The starting design was a 113-residue nanobody set against an Asn/Gln amidotransferase domain-containing protein from fabids, possibly a single domain of it.

Target: MILLTEFSIHVAEFFDATIAKGADVKLATNWIMGDIAAYMKNEKVSINDIKLNPQELAELIASIKGGTISVKIGKEIVDPAHIEKMVDKVLSENPKQLEQYRAGKTKIQGFFAGQVMKLSKGKANPGLLNKILQQKLNATS

Starting nanobody: QVQLQESGGGLVQPGGSLRLSCAASGTSIRYSLMGWYRQAPGKERELVASIFTRAGTGYAESVEGRFTISRDNVKNTLYLQMNSLKPEDTAMYYCRDFLRGSWGQGTQVTVSS

This is the structural model for those sequences.
């Protein structure tokens, strides 16, 4: 299972636009790569069909970041051991992509992150996921 | 067509509790970003609480610790449990689906002695 480059390009543009409007990177990542991505997959729509544009998302995130509203962590997977187990599974199931990463295609990390998010049903903490994923991808056997 | 229908408002004394419901039809709210707004007379609509499928929940400082947002994906319904209500919580309360851009019609909450 591979995240398609067309999907990633348009989502990356949306993410970049959101960051350009001043959004906190961790919150923007959580929403775009988690909640919004799951919505698009489930509803079979593209990022262009979302009625929340980058400016509005940045404003919502600023409301949370600026103390107008606070965020409480809910049922997000934040246990490093649990995330590590999912990363190991994804890497073991995608040996061709792992070979491509070792050959210098470092953007393949996004593919693995997407697979872990899919495996976790969108609940994995993206920051922790990316940290663990980098550690595993750069580790020597 | 997506429709959001709020209910559960009413008149309550200070210190009392109410549970608001937002029933969604025409689509599932399971994967959407959802929230509650309120608008007091003469004031702008303000975000009160939000819920994400993975990132948890958020609350305005003025309601933190007193209000709890939740959803029931089987009933396709968003909830706002409001405890320790104060007169300043008096407002029309609206449900919103952020990703679809949908608003409910509102339910009135009045907190008076």
């Amino acid at each position: 299972m591979i995240l398609l480059t067309e999907f990633s390009i348009h989502v990356a543009e949306f993410f970049d636009a959101t960051i350009a409007k001043g959004a906190d990177v961790k919150l923007a990542t959580n929403w775009i790569m988690g909640d919004i991505a799951a919505y698009m997959k489930n509803e079979k729509v593209s990022i262009n069909d979302i009625k929340l544009n980058p400016q509005e998302l940045a404003e919502l995130i600023a409301s949370i970041k600026g103390g107008t509203i606070s965020v409480k962590i809910g049922k997000e997977i934040v246990d490093p051991a649990h995330i590590e187990k999912m990363v190991d599974k994804v890497l073991s199931e995608n040996p061709k992509q792992l070979e491509q990463y070792r050959a210098g295609k470092t953007k393949i990390q996004g593919f693995f992150a997407g697979q872990v998010m899919k495996l976790s049903k969108g609940k994995a903490n993206p920051g922790l996921l990316n940290k663990i994923l980098q550690q595993k991808l750069n580790a020597t056997s | 067509q997506v429709q959001l229908q709020e209910s559960g408002g009413g008149l309550v004394q200070p210190g009392g509790s109410l549970r608001l419901s937002c029933a969604a039809s025409g689509t599932s709210i399971r994967y959407s970003l959802m929230g509650w707004y309120r608008q007091a007379p003469g004031k702008e609509r303000e975000l009160v609480a939000s819920i994400f499928t993975r990132a948890g929940t958020g609350y305005a400082e003025s309601v933190e610790g007193r209000f709890t947002i939740s959803r029931d994906n089987v009933k396709n319904t968003l909830y706002l449990q409001m405890n320790s209500l104060k007169p300043e919580d008096t407002a029309m309360y609206y449900c919103r689906d952020f990703l679809r851009g949908s608003w409910g019609q509102g339910t009135q909450v009045t907190v008076s002695s």

Residues are numbered sequentially along each chain, without an antibody scheme. All structures, and all gains and losses described here, came from computation rather than measurement.

The nanobody sat across the target's helical stretch from W31 to E43. In CDR1, Y31 met target N42, S32 met Y39, and L33 lay against W31 and D35. In CDR2, F52 rested on target W31 and I64, while T53 hydrogen-bonded to D35. CDR3 placed F98 against target L52 and L60, L99 among Y39, I50 and L52, and R100 in a salt bridge with E43. Framework L47 reached target I69. Each candidate was built on the best design so far, the incumbent, and compared with it.

## Candidate 1: L33F and L99Y

Together, L33F and L99Y were predicted to strengthen binding. The tyrosine kept the leucine's contacts and its backbone hydrogen bond to target K51, reached I36, and added hydrogen bonds to W31 and D35. That suggested a site suited to a greasy ring with a polar tip. Binder F33 stayed on target W31 and traded D35 for L60 as the nanobody resettled. Neither edit could be credited alone, and both entered the incumbent.

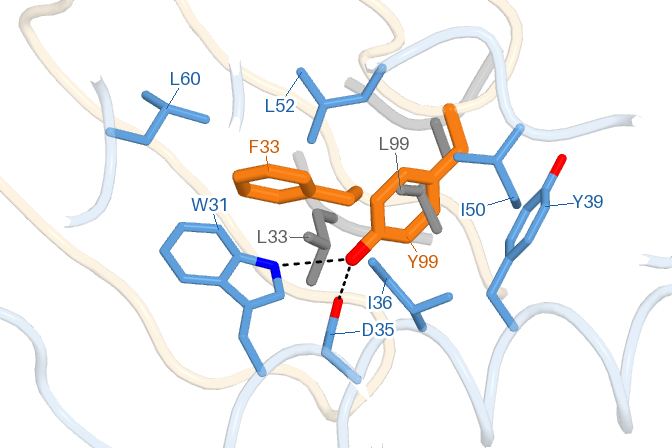
L99Y and L33F among target W31, D35, Y39, L52 and L60, with old side chains gray, new ones orange and target residues blue. These views use one predicted model apiece and draw its polar contacts as dashes; the description keeps to bonds found in a majority of the models.

## Candidate 2: A55M and R96S

A55M with R96S was expected to reduce affinity sharply. Methionine reached target W31, where alanine had made no lasting contact, but serine gave up the arginine's salt bridge to target E56. The nanobody moved, and its T53 lost a hydrogen bond to target D35. The new hydrophobic contact apparently could not pay for these polar losses, and the incumbent stayed.

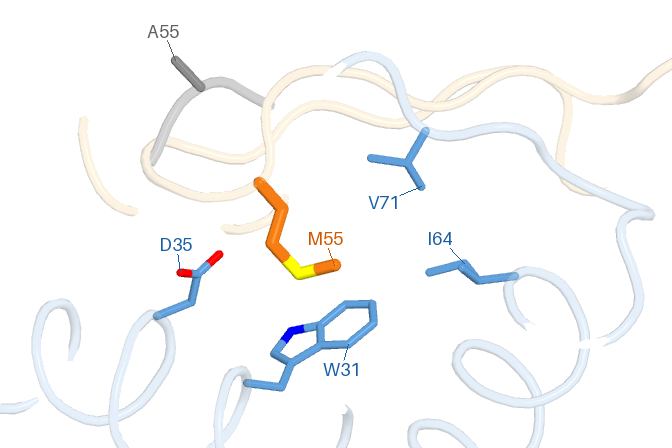
A55M near target W31, D35, I64 and V71, with the old binder laid onto the new pose.

## Candidate 3: G56D and T57I

The CDR2 edits G56D and T57I were predicted to boost binding. Aspartate settled against target I73, which glycine had only grazed, and isoleucine preserved the backbone hydrogen bond to target K72. Replacing a flexible glycine may have steadied the loop beside this strand. The contacts explained little, however, since the binder also lost F33's contact with target L60 and E64's hydrogen bond to target S70. Both edits were carried forward.

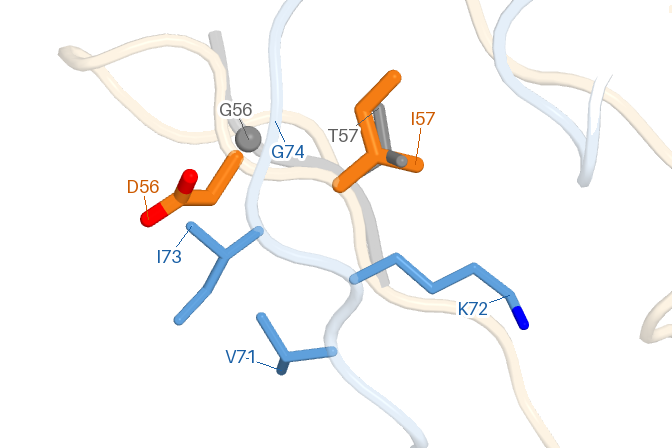
T57I and G56D beside target V71, K72, I73 and G74, with the old binder laid onto the new pose.

## Candidate 4: F33L, F52W and I57V

Combining F33L, F52W and I57V was predicted to weaken binding greatly. The larger tryptophan held target W31 and D35 and exchanged V71 for L57 and I64. In the altered pose, however, binder L33 left target W31, and V57 lacked the backbone bond to target K72. Redistributing bulk seemed to disturb the fit, and the edits were dropped.

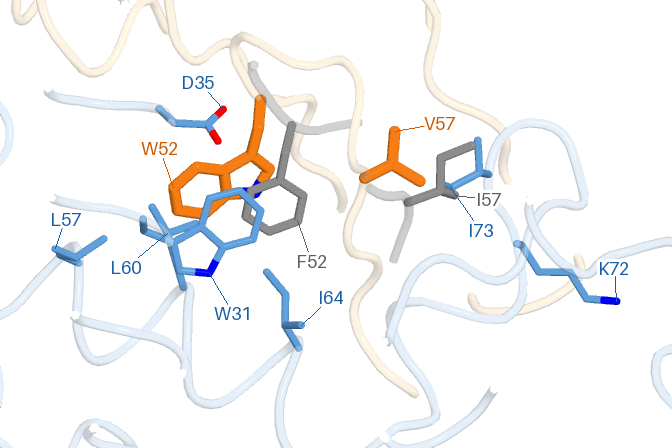
F52W and I57V with target W31, D35, L57, I64 and K72.

## Candidate 5: T53S, R54S and Y59T

Affinity was expected to rise with T53S, R54S and Y59T. Binder S53 engaged target D35 through both backbone and side chain, where threonine had bonded through its backbone alone. S54 surrendered most of the arginine's contacts along the helix, while T59 kept the backbone bond to target S70. Elsewhere, binder F98 gained a backbone bond to target L52, and S32 returned to target Y39. Smaller side chains may have let the loops seat better. This became the incumbent.

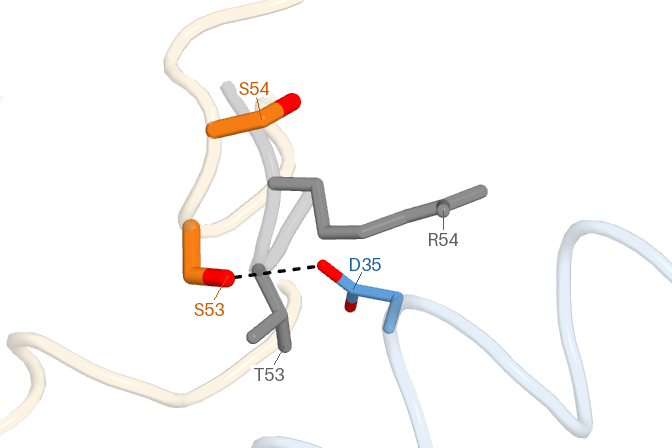
R54S and T53S beside target D35, with the old binder laid onto the new pose.

## Candidate 6: F52L and Y99V

A steep drop in binding was predicted for F52L with Y99V. The complex could not be modelled reliably, so the new contacts were unknown. Both discarded rings had engaged target W31 and D35, and smaller aliphatic side chains would probably leave that surface poorly covered. The incumbent stood.

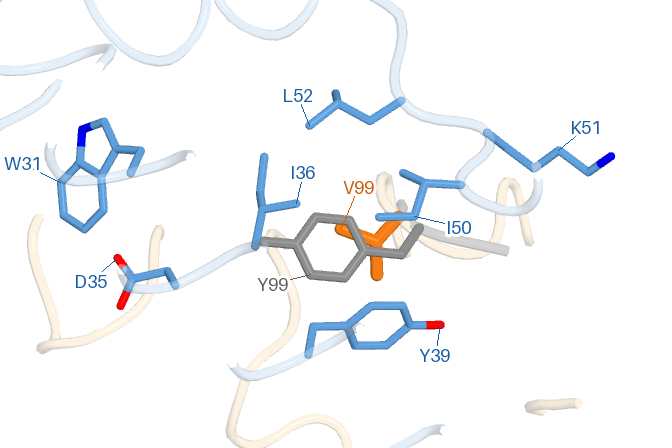
Y99V with target W31, D35, I36, Y39, I50, K51 and L52.

## Candidate 7: R96Y and Y99F

R96Y and Y99F were predicted to diminish binding substantially and were not kept. Phenylalanine retained the contacts with target I36, Y39, I50 and L52 but, lacking a hydroxyl, made no hydrogen bonds to W31 or D35. Binder Y96 found nothing to replace the salt bridge with target E56, and the nanobody shifted. Either polar loss could have been responsible.

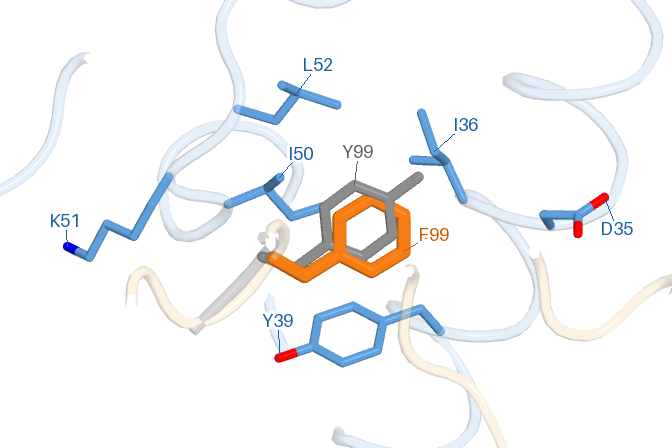
Y99F among target D35, I36, Y39, I50 and L52, with the old binder laid onto the new pose.

## Candidate 8: G58A and Y99I

With G58A and Y99I, expected affinity fell far below the incumbent's. Alanine, like glycine, only brushed target I69, S70 and V71. Isoleucine kept target Y39, I50 and the K51 backbone bond but lost W31, D35, I36 and L52, suggesting that it was too short for the site. Binder S54 gained hydrogen bonds to target D35 in the new pose, apparently without compensating. Neither edit was retained.

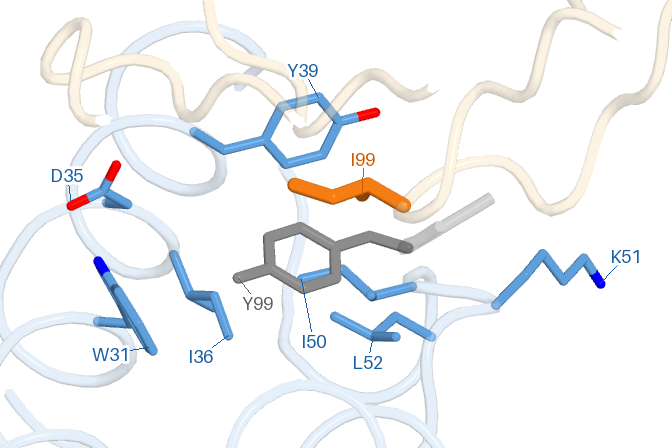
Y99I with target W31, D35, I36, Y39, I50 and L52.

## Candidate 9: I57T, T59Y and Y99L

Three returns to starting residues, I57T, T59Y and Y99L, were predicted to weaken binding markedly. Leucine lost the tyrosine's bonds to target W31 and D35. As the nanobody moved, its T57 let go of target K72, and its Y59 switched backbone partners from target S70 to S63. Both residues had made the original pairings in earlier designs, so the slip probably reflected the combination. The incumbent was unchanged.

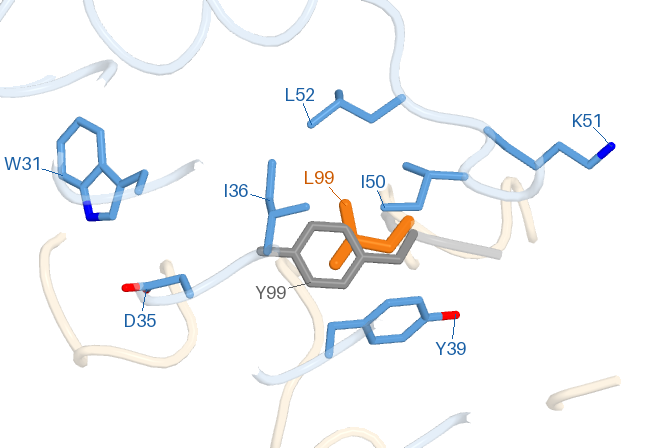
Y99L with target W31, D35, Y39, I50, K51 and L52.

## Candidate 10: F33N and R100G

The pair F33N and R100G was expected to reduce affinity severely and was set aside. No dependable binding arrangement emerged. In the incumbent, F33 had covered target W31, and R100 had lain against and hydrogen-bonded to target Y39 while pairing with E43. A small amide and a glycine were unlikely to replace that hydrophobic surface and charge.

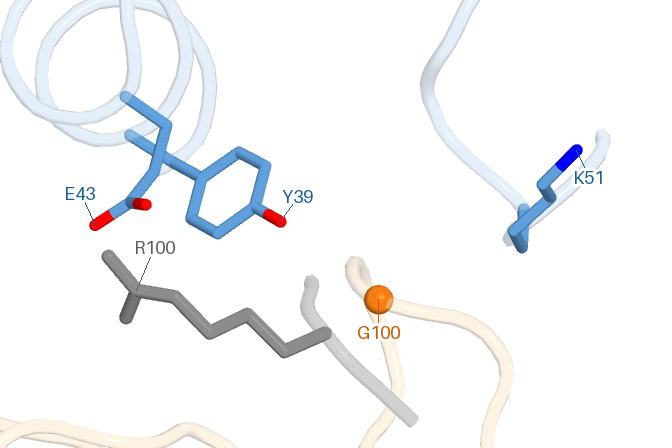
R100G with target Y39, E43 and K51.

## Candidate 11: D56V and I57L

D56V and I57L brought a large predicted loss of binding, leaving the incumbent in place. Its D56 had hydrogen-bonded to the backbone of target G74, whereas valine merely skimmed I73. Leucine lost the backbone bond to target K72. With the overall pose preserved, the likely cause was a local loosening of CDR2 from the target strand.

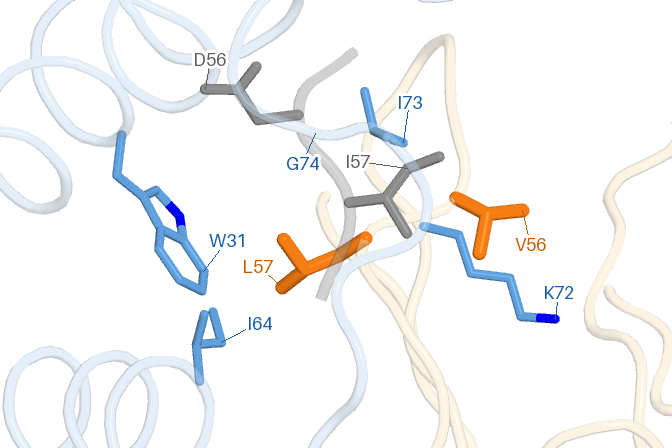
I57L and D56V with target W31, I64, K72, I73 and G74.

## Candidate 12: S32Y and R96D

Predicted binding diminished drastically with S32Y and R96D, and neither was adopted. The complex was too uncertain to read new contacts from. Aspartate put a negative charge where arginine had paired with target E56, inviting repulsion, and tyrosine may have crowded target Y39 where serine had fitted.

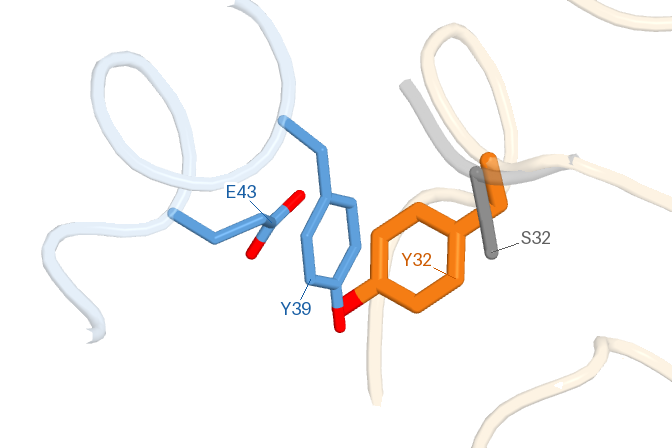
S32Y near target Y39 and E43, with the variant laid onto the earlier design's pose.

## Candidate 13: F33G, S53W and R96Q

F33G, S53W and R96Q were together expected to cut affinity heavily. Again there was no trustworthy pose. Glycine removed the ring that had met target W31, tryptophan replaced the small hydroxyl partner of target D35, and glutamine removed the charge facing target E56. Any of these might have unseated the nanobody, and all were discarded.

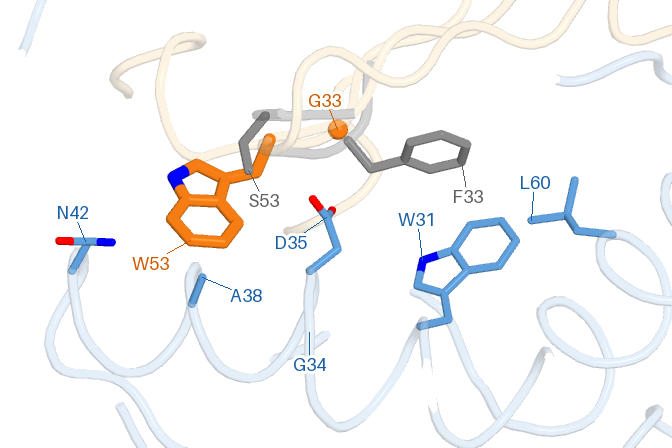
S53W and F33G near target W31, D35, A38 and L60, with the variant laid onto the earlier design's pose.

## Candidate 14: S53L and Y99H

For S53L with Y99H, the prediction was much weaker binding. Histidine still hydrogen-bonded to target D35 but lost W31 and L52. Leucine leaned on target A38 and abandoned the serine's bonds to D35, leaving that carboxylate less well partnered. A polar ring at binder position 99 was apparently insufficient in this combination, and the incumbent remained.

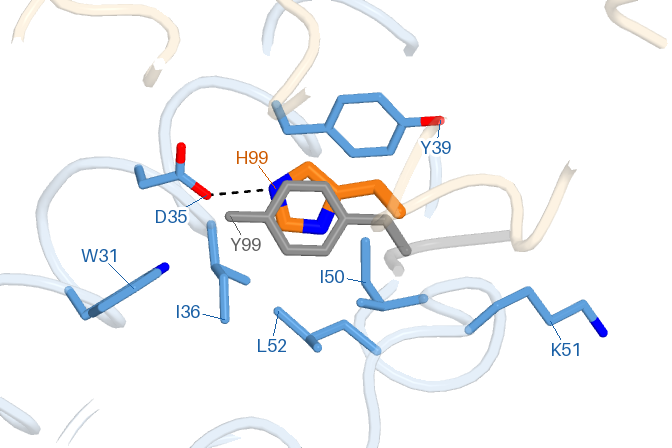
Y99H with target W31, D35, I36, Y39, I50 and L52.

## Candidate 15: S28T, Y31S and Y99M

S28T, Y31S and Y99M were predicted to diminish binding greatly. Binder position 28 had little contact before or after, but S31 lost the tyrosine's hold on target Y39 and N42. Methionine kept target I36, Y39 and the K51 backbone bond while losing W31, D35, I50 and L52. Removing both rings probably loosened the grip on the helix, and the nanobody shifted. These edits went no further.

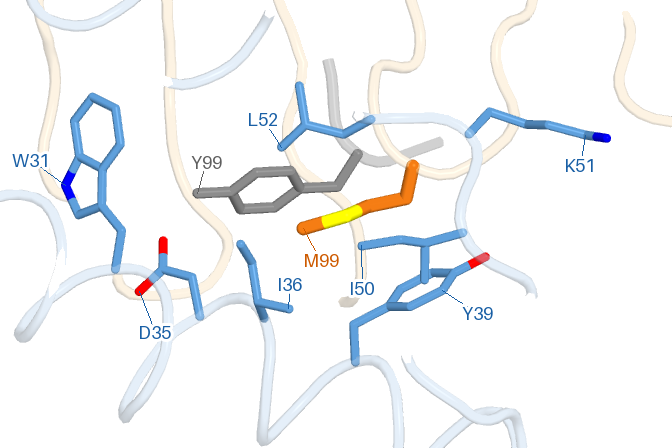
Y99M with target W31, D35, I36, Y39, I50 and L52.

## Candidate 16: A55H, T59S and G101Q

A55H, T59S and G101Q were expected to reduce affinity considerably. Histidine found no stable partner, and serine kept the backbone bond to target S70. Glutamine added contacts with target K51 and L52 and a hydrogen bond to E56, but binder F98 lost its backbone bond to target L52. Replacing glycine may have strained CDR3, though the contacts did not clearly explain so large a drop. The incumbent was retained.

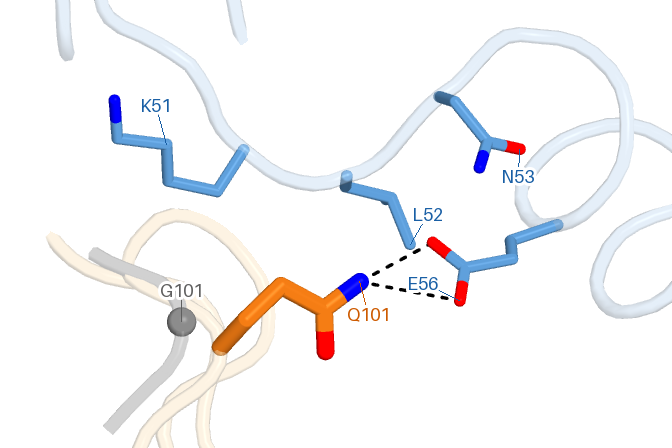
G101Q beside target K51, L52, N53 and E56.

## What the target wanted

Candidate 5 finished as the best design, with a confidently modelled interface and far stronger predicted binding than the start. It carried L33F, T53S, R54S, G56D, T57I, Y59T and L99Y.

Final nanobody: QVQLQESGGGLVQPGGSLRLSCAASGTSIRYSFMGWYRQAPGKERELVASIFSSADIGTAESVEGRFTISRDNVKNTLYLQMNSLKPEDTAMYYCRDFYRGSWGQGTQVTVSS

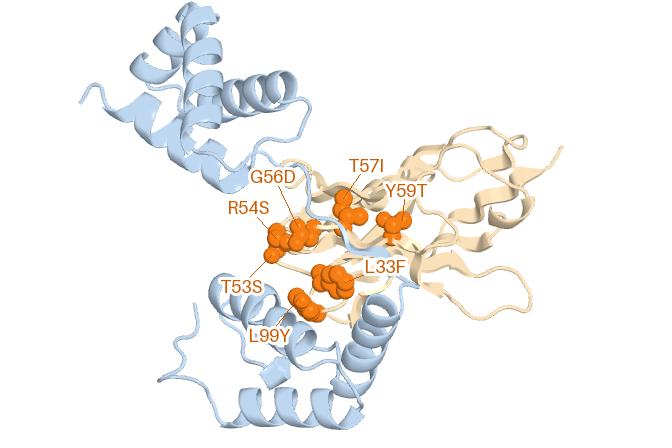
The whole final complex, with the target pale blue, the binder pale orange and side chains that differ from the start as orange spheres.

No edit was tested alone, so these preferences were inferred from combinations. Most consistently, the predictions favored tyrosine at binder position 99, with its ring among target I36, Y39, I50 and L52 and its hydroxyl reaching W31 and D35. They also favored phenylalanines at binder positions 33 and 52 against target W31, a small hydroxyl at 53 for target D35, and arginines at 96 and 100 facing target E56 and E43. Binder Y31 and S32 covered the helix around target Y39.

Backbone pairing held the edges. Binder I57, T59 and E61 ran along target K72, S70 and T68, with D56 bonding to G74 nearby, while binder F98 and Y99 paired with target L52 and K51. The predictions disfavored combinations that removed the aromatic rings or the charged arginine anchors, put bulk at binder position 53, or bought new side-chain contacts at the cost of these backbone bonds.